# Reshaping a minibinder for fluoroacetyl-CoA thioesterase

Target, fluoroacetyl-CoA thioesterase from Actinomycetes: MSERFAVGATAVREHVVRAEDCATHWENDLPVLATPVLLWLAEVTCMKVVEGALEPSEMTVGFKHDNAQHVAATPEGWTVTVTAEVTEVDGRMLTFAVRAHDGVEVVYRGTHVRAVIDREKFLRRFEEKVARS

Starting minibinder: SESMEQIMRRMLESMNKEQRKKMLREMARAMRNPNFAEEFGMSEYEYFNFKMFLLDEGEEELGFDDPEYKAFLDAS

The predicted pose of the binder on its target:
Amino acid sequence: MSERFAVGATAVREHVVRAEDCATHWENDLPVLATPVLLWLAEVTCMKVVEGALEPSEMTVGFKHDNAQHVAATPEGWTVTVTAEVTEVDGRMLTFAVRAHDGVEVVYRGTHVRAVIDREKFLRRFEEKVARS
Amino acid sequence: SESMEQIMRRMLESMNKEQRKKMLREMARAMRNPNFAEEFGMSEYEYFNFKMFLLDEGEEELGFDDPEYKAFLDAS
């Protein structure tokens, strides 16, 4: 497991802030990039870091966000650049450092953890949970 | 030091099929204790790694119909 994933592996994702990404769409009347969107961008950027190292039957699922700090506002139409780096590998647990920059300053930093899972096994277990409810 | 998952893998490799089933049932029962990680001094990552290991091995060796496996799955 750990041999496939390299500490220091990185990915970068650019995202143009859309109207639906602004806090006004998230029940907060402020026309700036919403924090939940940055968390989504953090997750998909982390997924990109390790996608090439996954077996065909595998995927990652979000485990936690730690010290997630949205430290500056970004207007609609600007491009946010998100960088993710693997900082620790512990069995199936992958830890990432994430930053985002809006062209002017750092606007986000945090730690994200994803777990490597077998998709079919996960779905079978999920279906069992649904069946017993 | 060696994780509980690493220890369990080595133990199971030395066991026959019935011994593996018995061990997996016993561990599945023990893991239903919500304080298991704390009592064994496991980090959240070590606990999650071990839980996933037991889900995988239990599904393979016991199957979804085994009462101890079902109880463990329900608690997981």

Every structure and binding outcome here is a computational prediction, not a laboratory measurement.

## F64P

F64P is predicted to leave binding about the same, so the starting design remains the current lead. In a binder loop, F64 rests against the target's R124, R125 and E128, whereas proline makes no lasting contact. The ring apparently contributes little, despite touching the target.

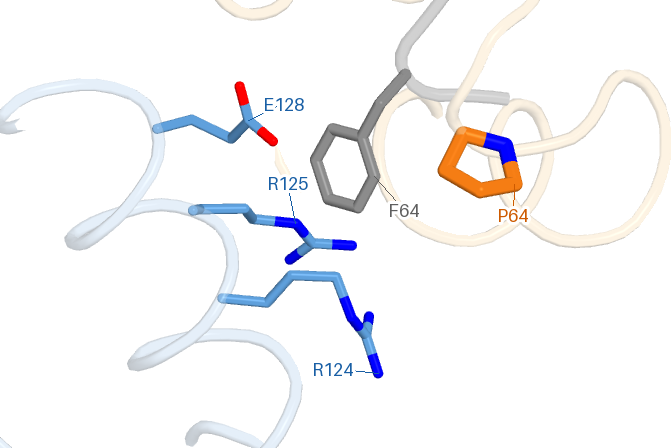
F64P beside target R124, R125 and E128, with the old side chain in gray, the new one in orange and target residues in blue. Here and below, any dashes link polar atoms that lie close in one sampled model; some don't hold up in repeat predictions, and the text doesn't count them.

## Y45F

Y45F is predicted to boost binding and becomes the current lead. On binder helix 4, Y45 lies against the target's F63, K64, M93 and V113. Without its hydroxyl, the ring keeps M93 and V113 but trades F63 and K64 for D90, and binder N49 gains a hydrogen bond to D90. The less polar ring probably sits better on this partly hydrophobic stretch of target strands.

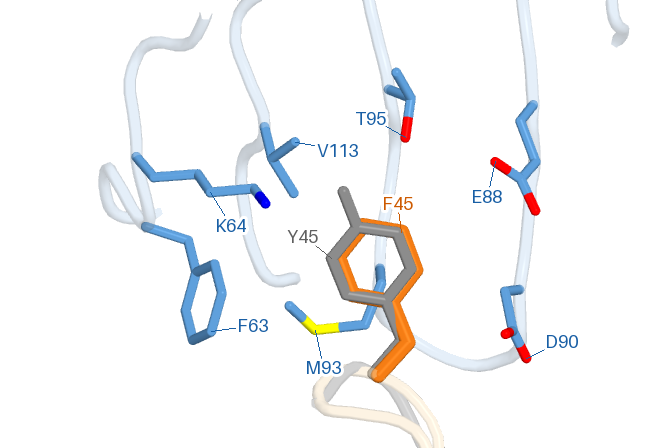
Y45F among target F63, K64, D90, M93 and V113.

## N33D+F45Y

N33D+F45Y is computed to be unfavorable and is dropped. Binder loop position 33 has no stable target contact with either side chain, while Y45 returns to its earlier partners, including target F63 and K64. Reversing the previous gain is the likely cause, although N33D is not tested separately.

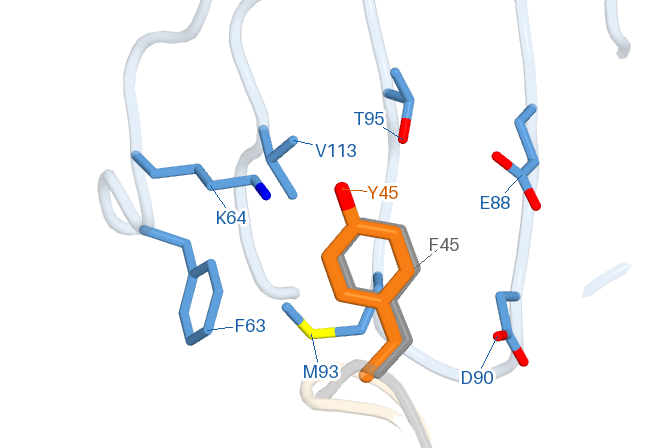
F45Y among target F63, K64, D90, M93 and V113.

## F45K+F48I+E59H

Predicted binding diminishes sharply with F45K+F48I+E59H, and the mutant cannot be placed reliably on the target. In the current lead, F45 and F48 cover the patch around target M93, and E59 forms salt bridges with target R124 and R125. Putting a charge on that patch, shrinking a hydrophobic side chain and removing an acid could each contribute.

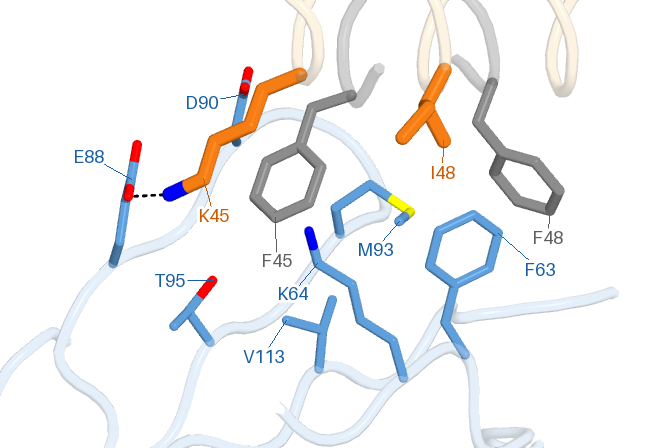
F45K+F48I near target F63, D90, M93 and V113.

## E44I+M52W+D74E

The mutant E44I+M52W+D74E is computed to be strongly unfavorable, with no dependable bound arrangement. Beforehand, binder E44 pairs with target K64, M52 leans on target R92, and D74 pairs with target R132. Isoleucine cannot form a salt bridge, tryptophan adds bulk and glutamate lengthens the acid, but their effects cannot be separated.

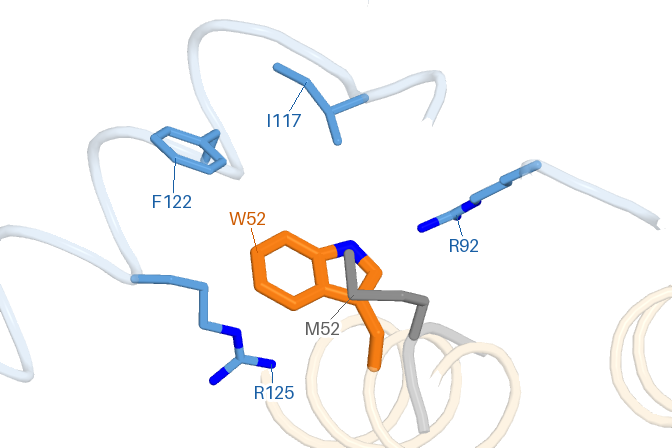
M52W beside target R92, I117, F122 and R125.

## E60D+F64I

Together, E60D+F64I are predicted to boost binding, and both are carried forward. Binder E60 has no steady partner, but the shorter D60 forms a salt bridge with target K121, which binder D56 and E59 now also touch. I64 contacts target R124 and E128, just as F64 does in the preceding lead. The engagement of K121 is a plausible explanation, though neither change is tested alone.

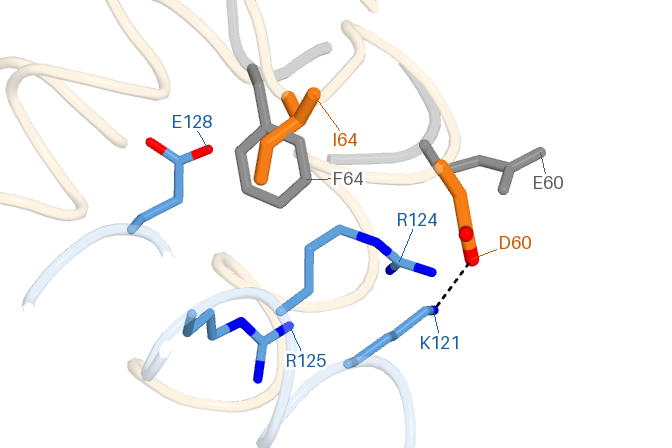
E60D+F64I beside target K121, R124, R125 and E128.

## E44P

E44P is predicted to diminish binding greatly, leaving the binder's placement uncertain. Binder E44 touches target F63 and forms a salt bridge with K64. Proline removes the charge and restricts the backbone of helix 4, and either effect could explain the loss.

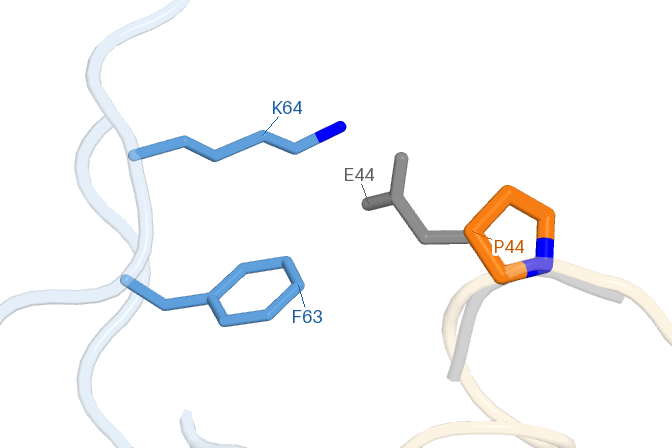
E44P, overlaid on the earlier design's bound position, near target F63 and K64.

## E59D

E59D is computed to be highly unfavorable. Binder E59 bridges to target R124 and R125 and touches K121, whereas aspartate, one methylene shorter, reaches only R125. Binder F48, I64 and L73 also lose their contacts with target R92, R124 and R125, respectively. This position seems to need reach as well as charge.

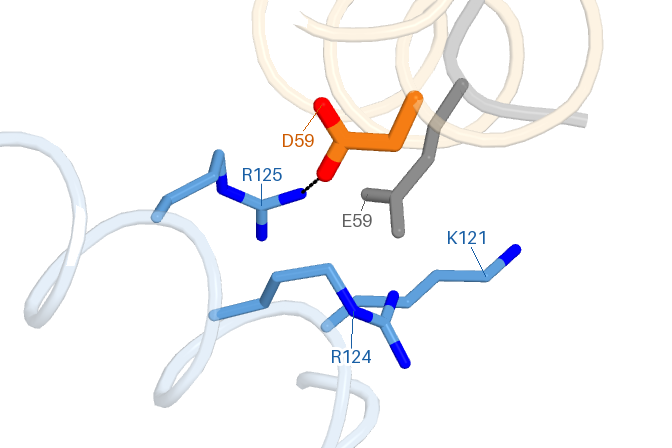
E59D beside target K121, R124 and R125.

## E39K+F45Y+L54M

With E39K+F45Y+L54M, predicted binding diminishes steeply. Binder positions 39 and 54 make no persistent target contact before or after. Y45 again shifts toward target F63 and K64, and binder N49 loses the hydrogen bond it gained to D90. The drop exceeds that of N33D+F45Y, a difference the contacts do not fully explain.

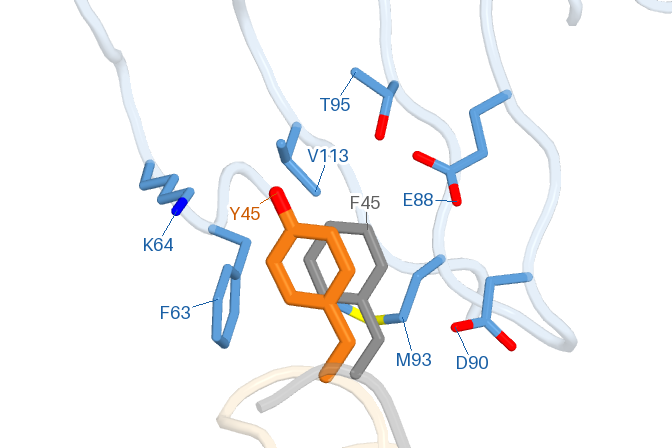
F45Y with target F63, K64, D90, M93 and V113.

## M52Y

M52Y is computed to be roughly neutral and is not kept. Like methionine, tyrosine lies against target R92, and it also reaches I117. Meanwhile, binder F48 loses contact with target R92 and A115, so the gain and the losses may cancel.

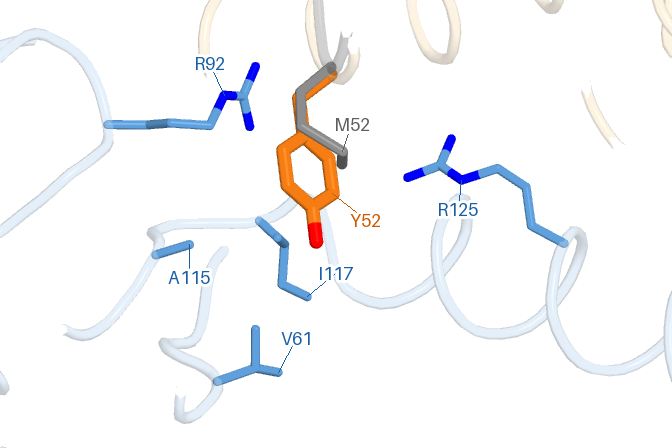
M52Y among target V61, R92, A115, I117 and R125.

## F40Q

Predicted binding is essentially unchanged by F40Q, and the current lead stays. This position on binder helix 3 does not consistently touch the target with either side chain, which probably explains its tolerance.

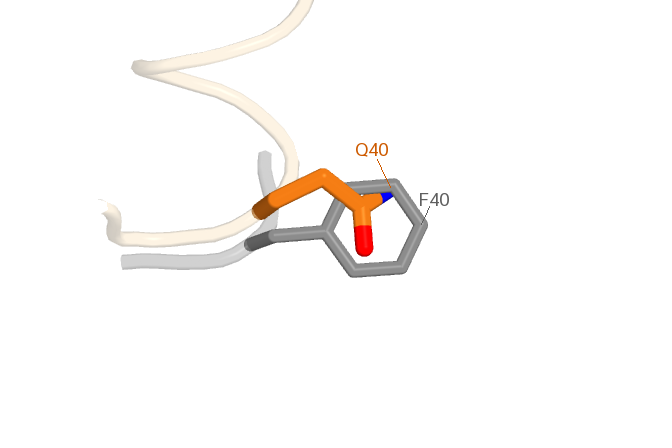
F40Q, with no target residue near enough to be drawn.

## E44V+N49L+L55E

E44V+N49L+L55E is computed to be very unfavorable, and no trustworthy complex emerges. Valine cannot replace E44's salt bridge to target K64, and leucine lacks the amide with which N49 hydrogen-bonds to target D90 and the backbone of R92. L55E puts a charge where leucine lies along target R125. Any of these could be costly.

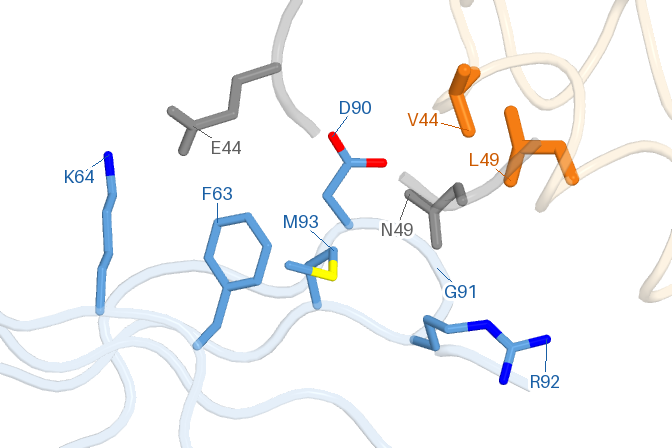
E44V+N49L, overlaid on the earlier design's bound position, near target F63, K64, D90 and R92.

## F48M+M52Y+D74A

F48M+M52Y+D74A is computed to be favorable and becomes the current lead. Binder M48 keeps target F63 and M93 but gives up R92 and A115, while Y52 covers R92, A115 and I117. A74 still touches target R132, without the salt bridge. Elsewhere, binder I64 leaves target R124, and binder D65 comes near the like-charged target E128.

Since M52Y alone is neutral, the gain appears to need at least one of its companions. Perhaps flexible methionine makes room for the tyrosine one helical turn away, but D74A may also contribute.

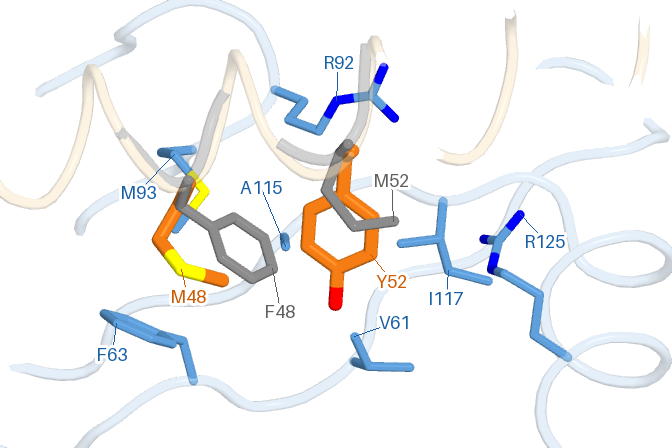
F48M+M52Y among target F63, R92, M93, A115 and I117.

## F45K+Y52Q

F45K+Y52Q is predicted to diminish binding severely, and the mutant has no well-defined position on the target. In the current lead, F45 contacts target E88, D90, M93 and V113, and Y52 covers R92, A115 and I117. Replacing both rings with flexible polar chains probably sacrifices much of this packing, even with acids nearby for lysine.

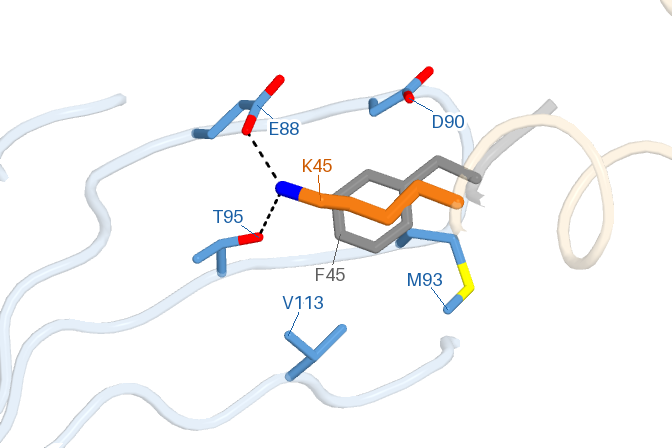
F45K near target E88, D90, M93, T95 and V113.

## F45E+A74E

The pair F45E+A74E is computed to be strongly unfavorable. Binder E45 keeps target M93 and gains a salt bridge with K64, but loses the ring's other contacts and approaches target D66. Binder N49 loses its hydrogen bonds to target D90, which now has binder E46 close by. E74 still touches target R132 but sits near E128. Lost packing and repulsion between acids likely outweigh the new salt bridge.

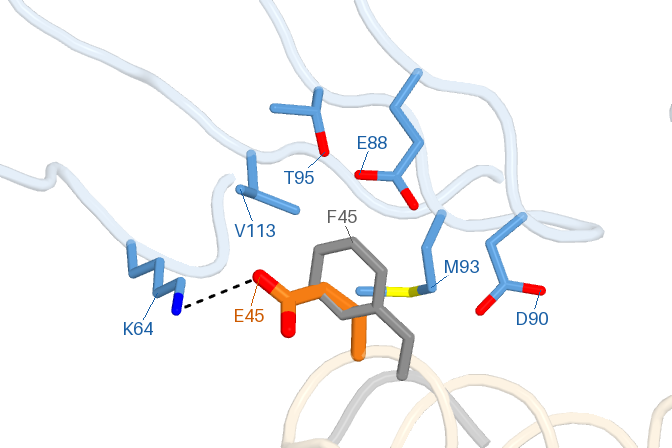
F45E near target K64, E88, D90, M93 and V113.

## F45L+F53L+L55N

F45L+F53L+L55N greatly diminishes predicted binding. Of F45's target partners, leucine retains only M93, and L53 loses F53's glancing contact with target R92. N55 stays against target R125 and hydrogen-bonds to it, but binder D56 loses its R125 salt bridge and its K121 contact. Hydrophobicity alone may be insufficient at position 45, though the other changes cloud that inference.

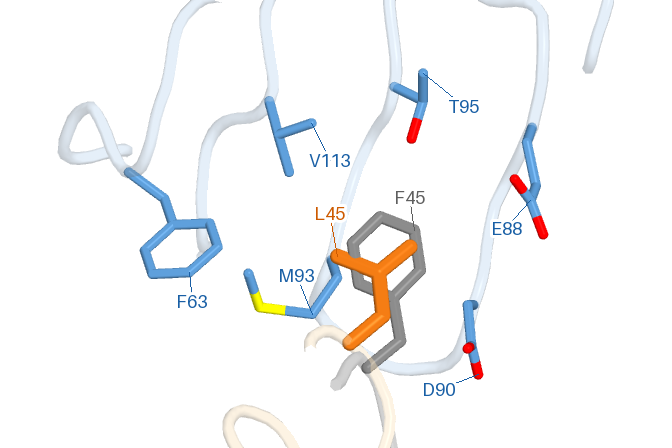
F45L near target F63, E88, D90, M93 and V113.

## Y69E

Y69E is computed to be highly unfavorable, and the binder no longer docks convincingly. Y69, on binder helix 5, only grazes target R125, so direct contact explains little. The ring may instead support the binder's own fold.

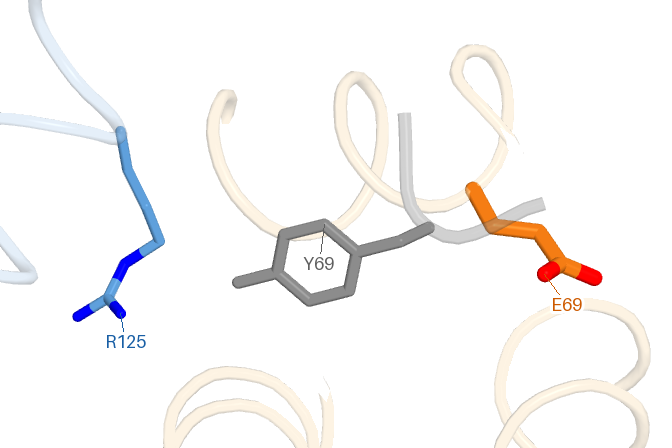
Y69E, overlaid on the earlier design's bound position, near target R125.

## F53K

Predicted binding diminishes sharply with F53K. Both side chains merely brush target R92, and the only contact lost is between binder I64 and target E128. That hardly accounts for so large an effect; lysine may disturb hydrophobic packing within the binder.

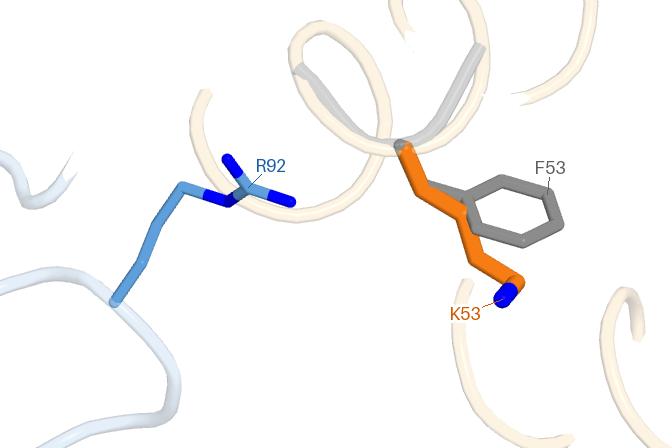
F53K beside target R92.

## Y52N

Y52N is predicted to diminish binding greatly. Asparagine still meets target R92 but loses tyrosine's contacts with A115 and I117. Because methionine also serves here in earlier leads, the likely need is a sizeable side chain with nonpolar surface.

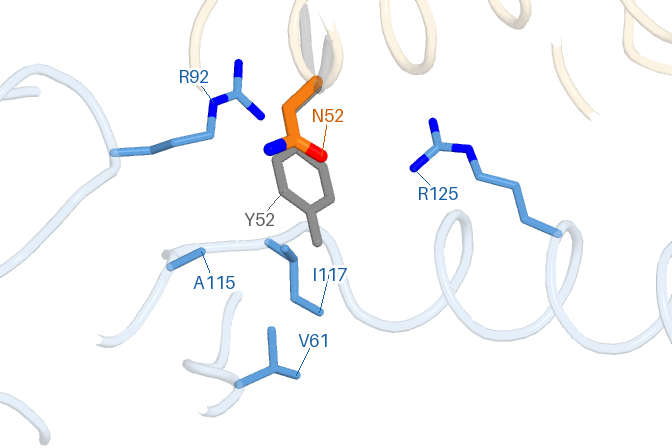
Y52N among target V61, R92, A115, I117 and R125.

## The final design

The best design carries Y45F+F48M+M52Y+E60D+F64I+D74A. It is predicted to bind far better than the start, and its interface is modelled with confidence.

Final sequence: SESMEQIMRRMLESMNKEQRKKMLREMARAMRNPNFAEEFGMSEFEYMNFKYFLLDEGEDELGIDDPEYKAFLAAS

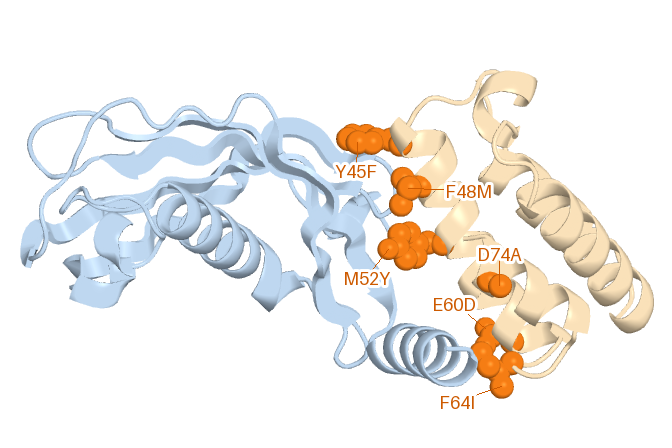
The final complex, with the target in pale blue, the binder in pale orange and side chains that differ from the start as orange spheres.

## What this target wants from a binder

The predictions favor an interface carried mainly by binder helix 4. One part covers the target's strands: phenylalanine at 45 over M93 and V113, methionine at 48 over F63 and M93, and tyrosine at 52 over A115, I117 and the loop residue R92. The last two are favored as part of a set with A74. Alongside them, binder E44 pairs with target K64, and N49 hydrogen-bonds to target D90 and R92.

Farther along the helix, the predictions favor acids facing the target's basic residues: aspartate at 56 for R92 and R125, the longer glutamate at 59 for R124 and R125, and aspartate at 60 for K121. Binder L55 and L73 pack against target R125, and binder K70 pairs with target E128. Binder positions 40 and 64 appear more tolerant, and 74 need not be acidic.

The predictions argue against proline at binder position 44, a shorter acid at 59 and a small polar residue at 52. Every mutant that replaces F45 also fares worse, though each carries other changes. Finally, they favor keeping binder F53 and Y69, where charged replacements are computed to be very costly even though these rings scarcely meet the target.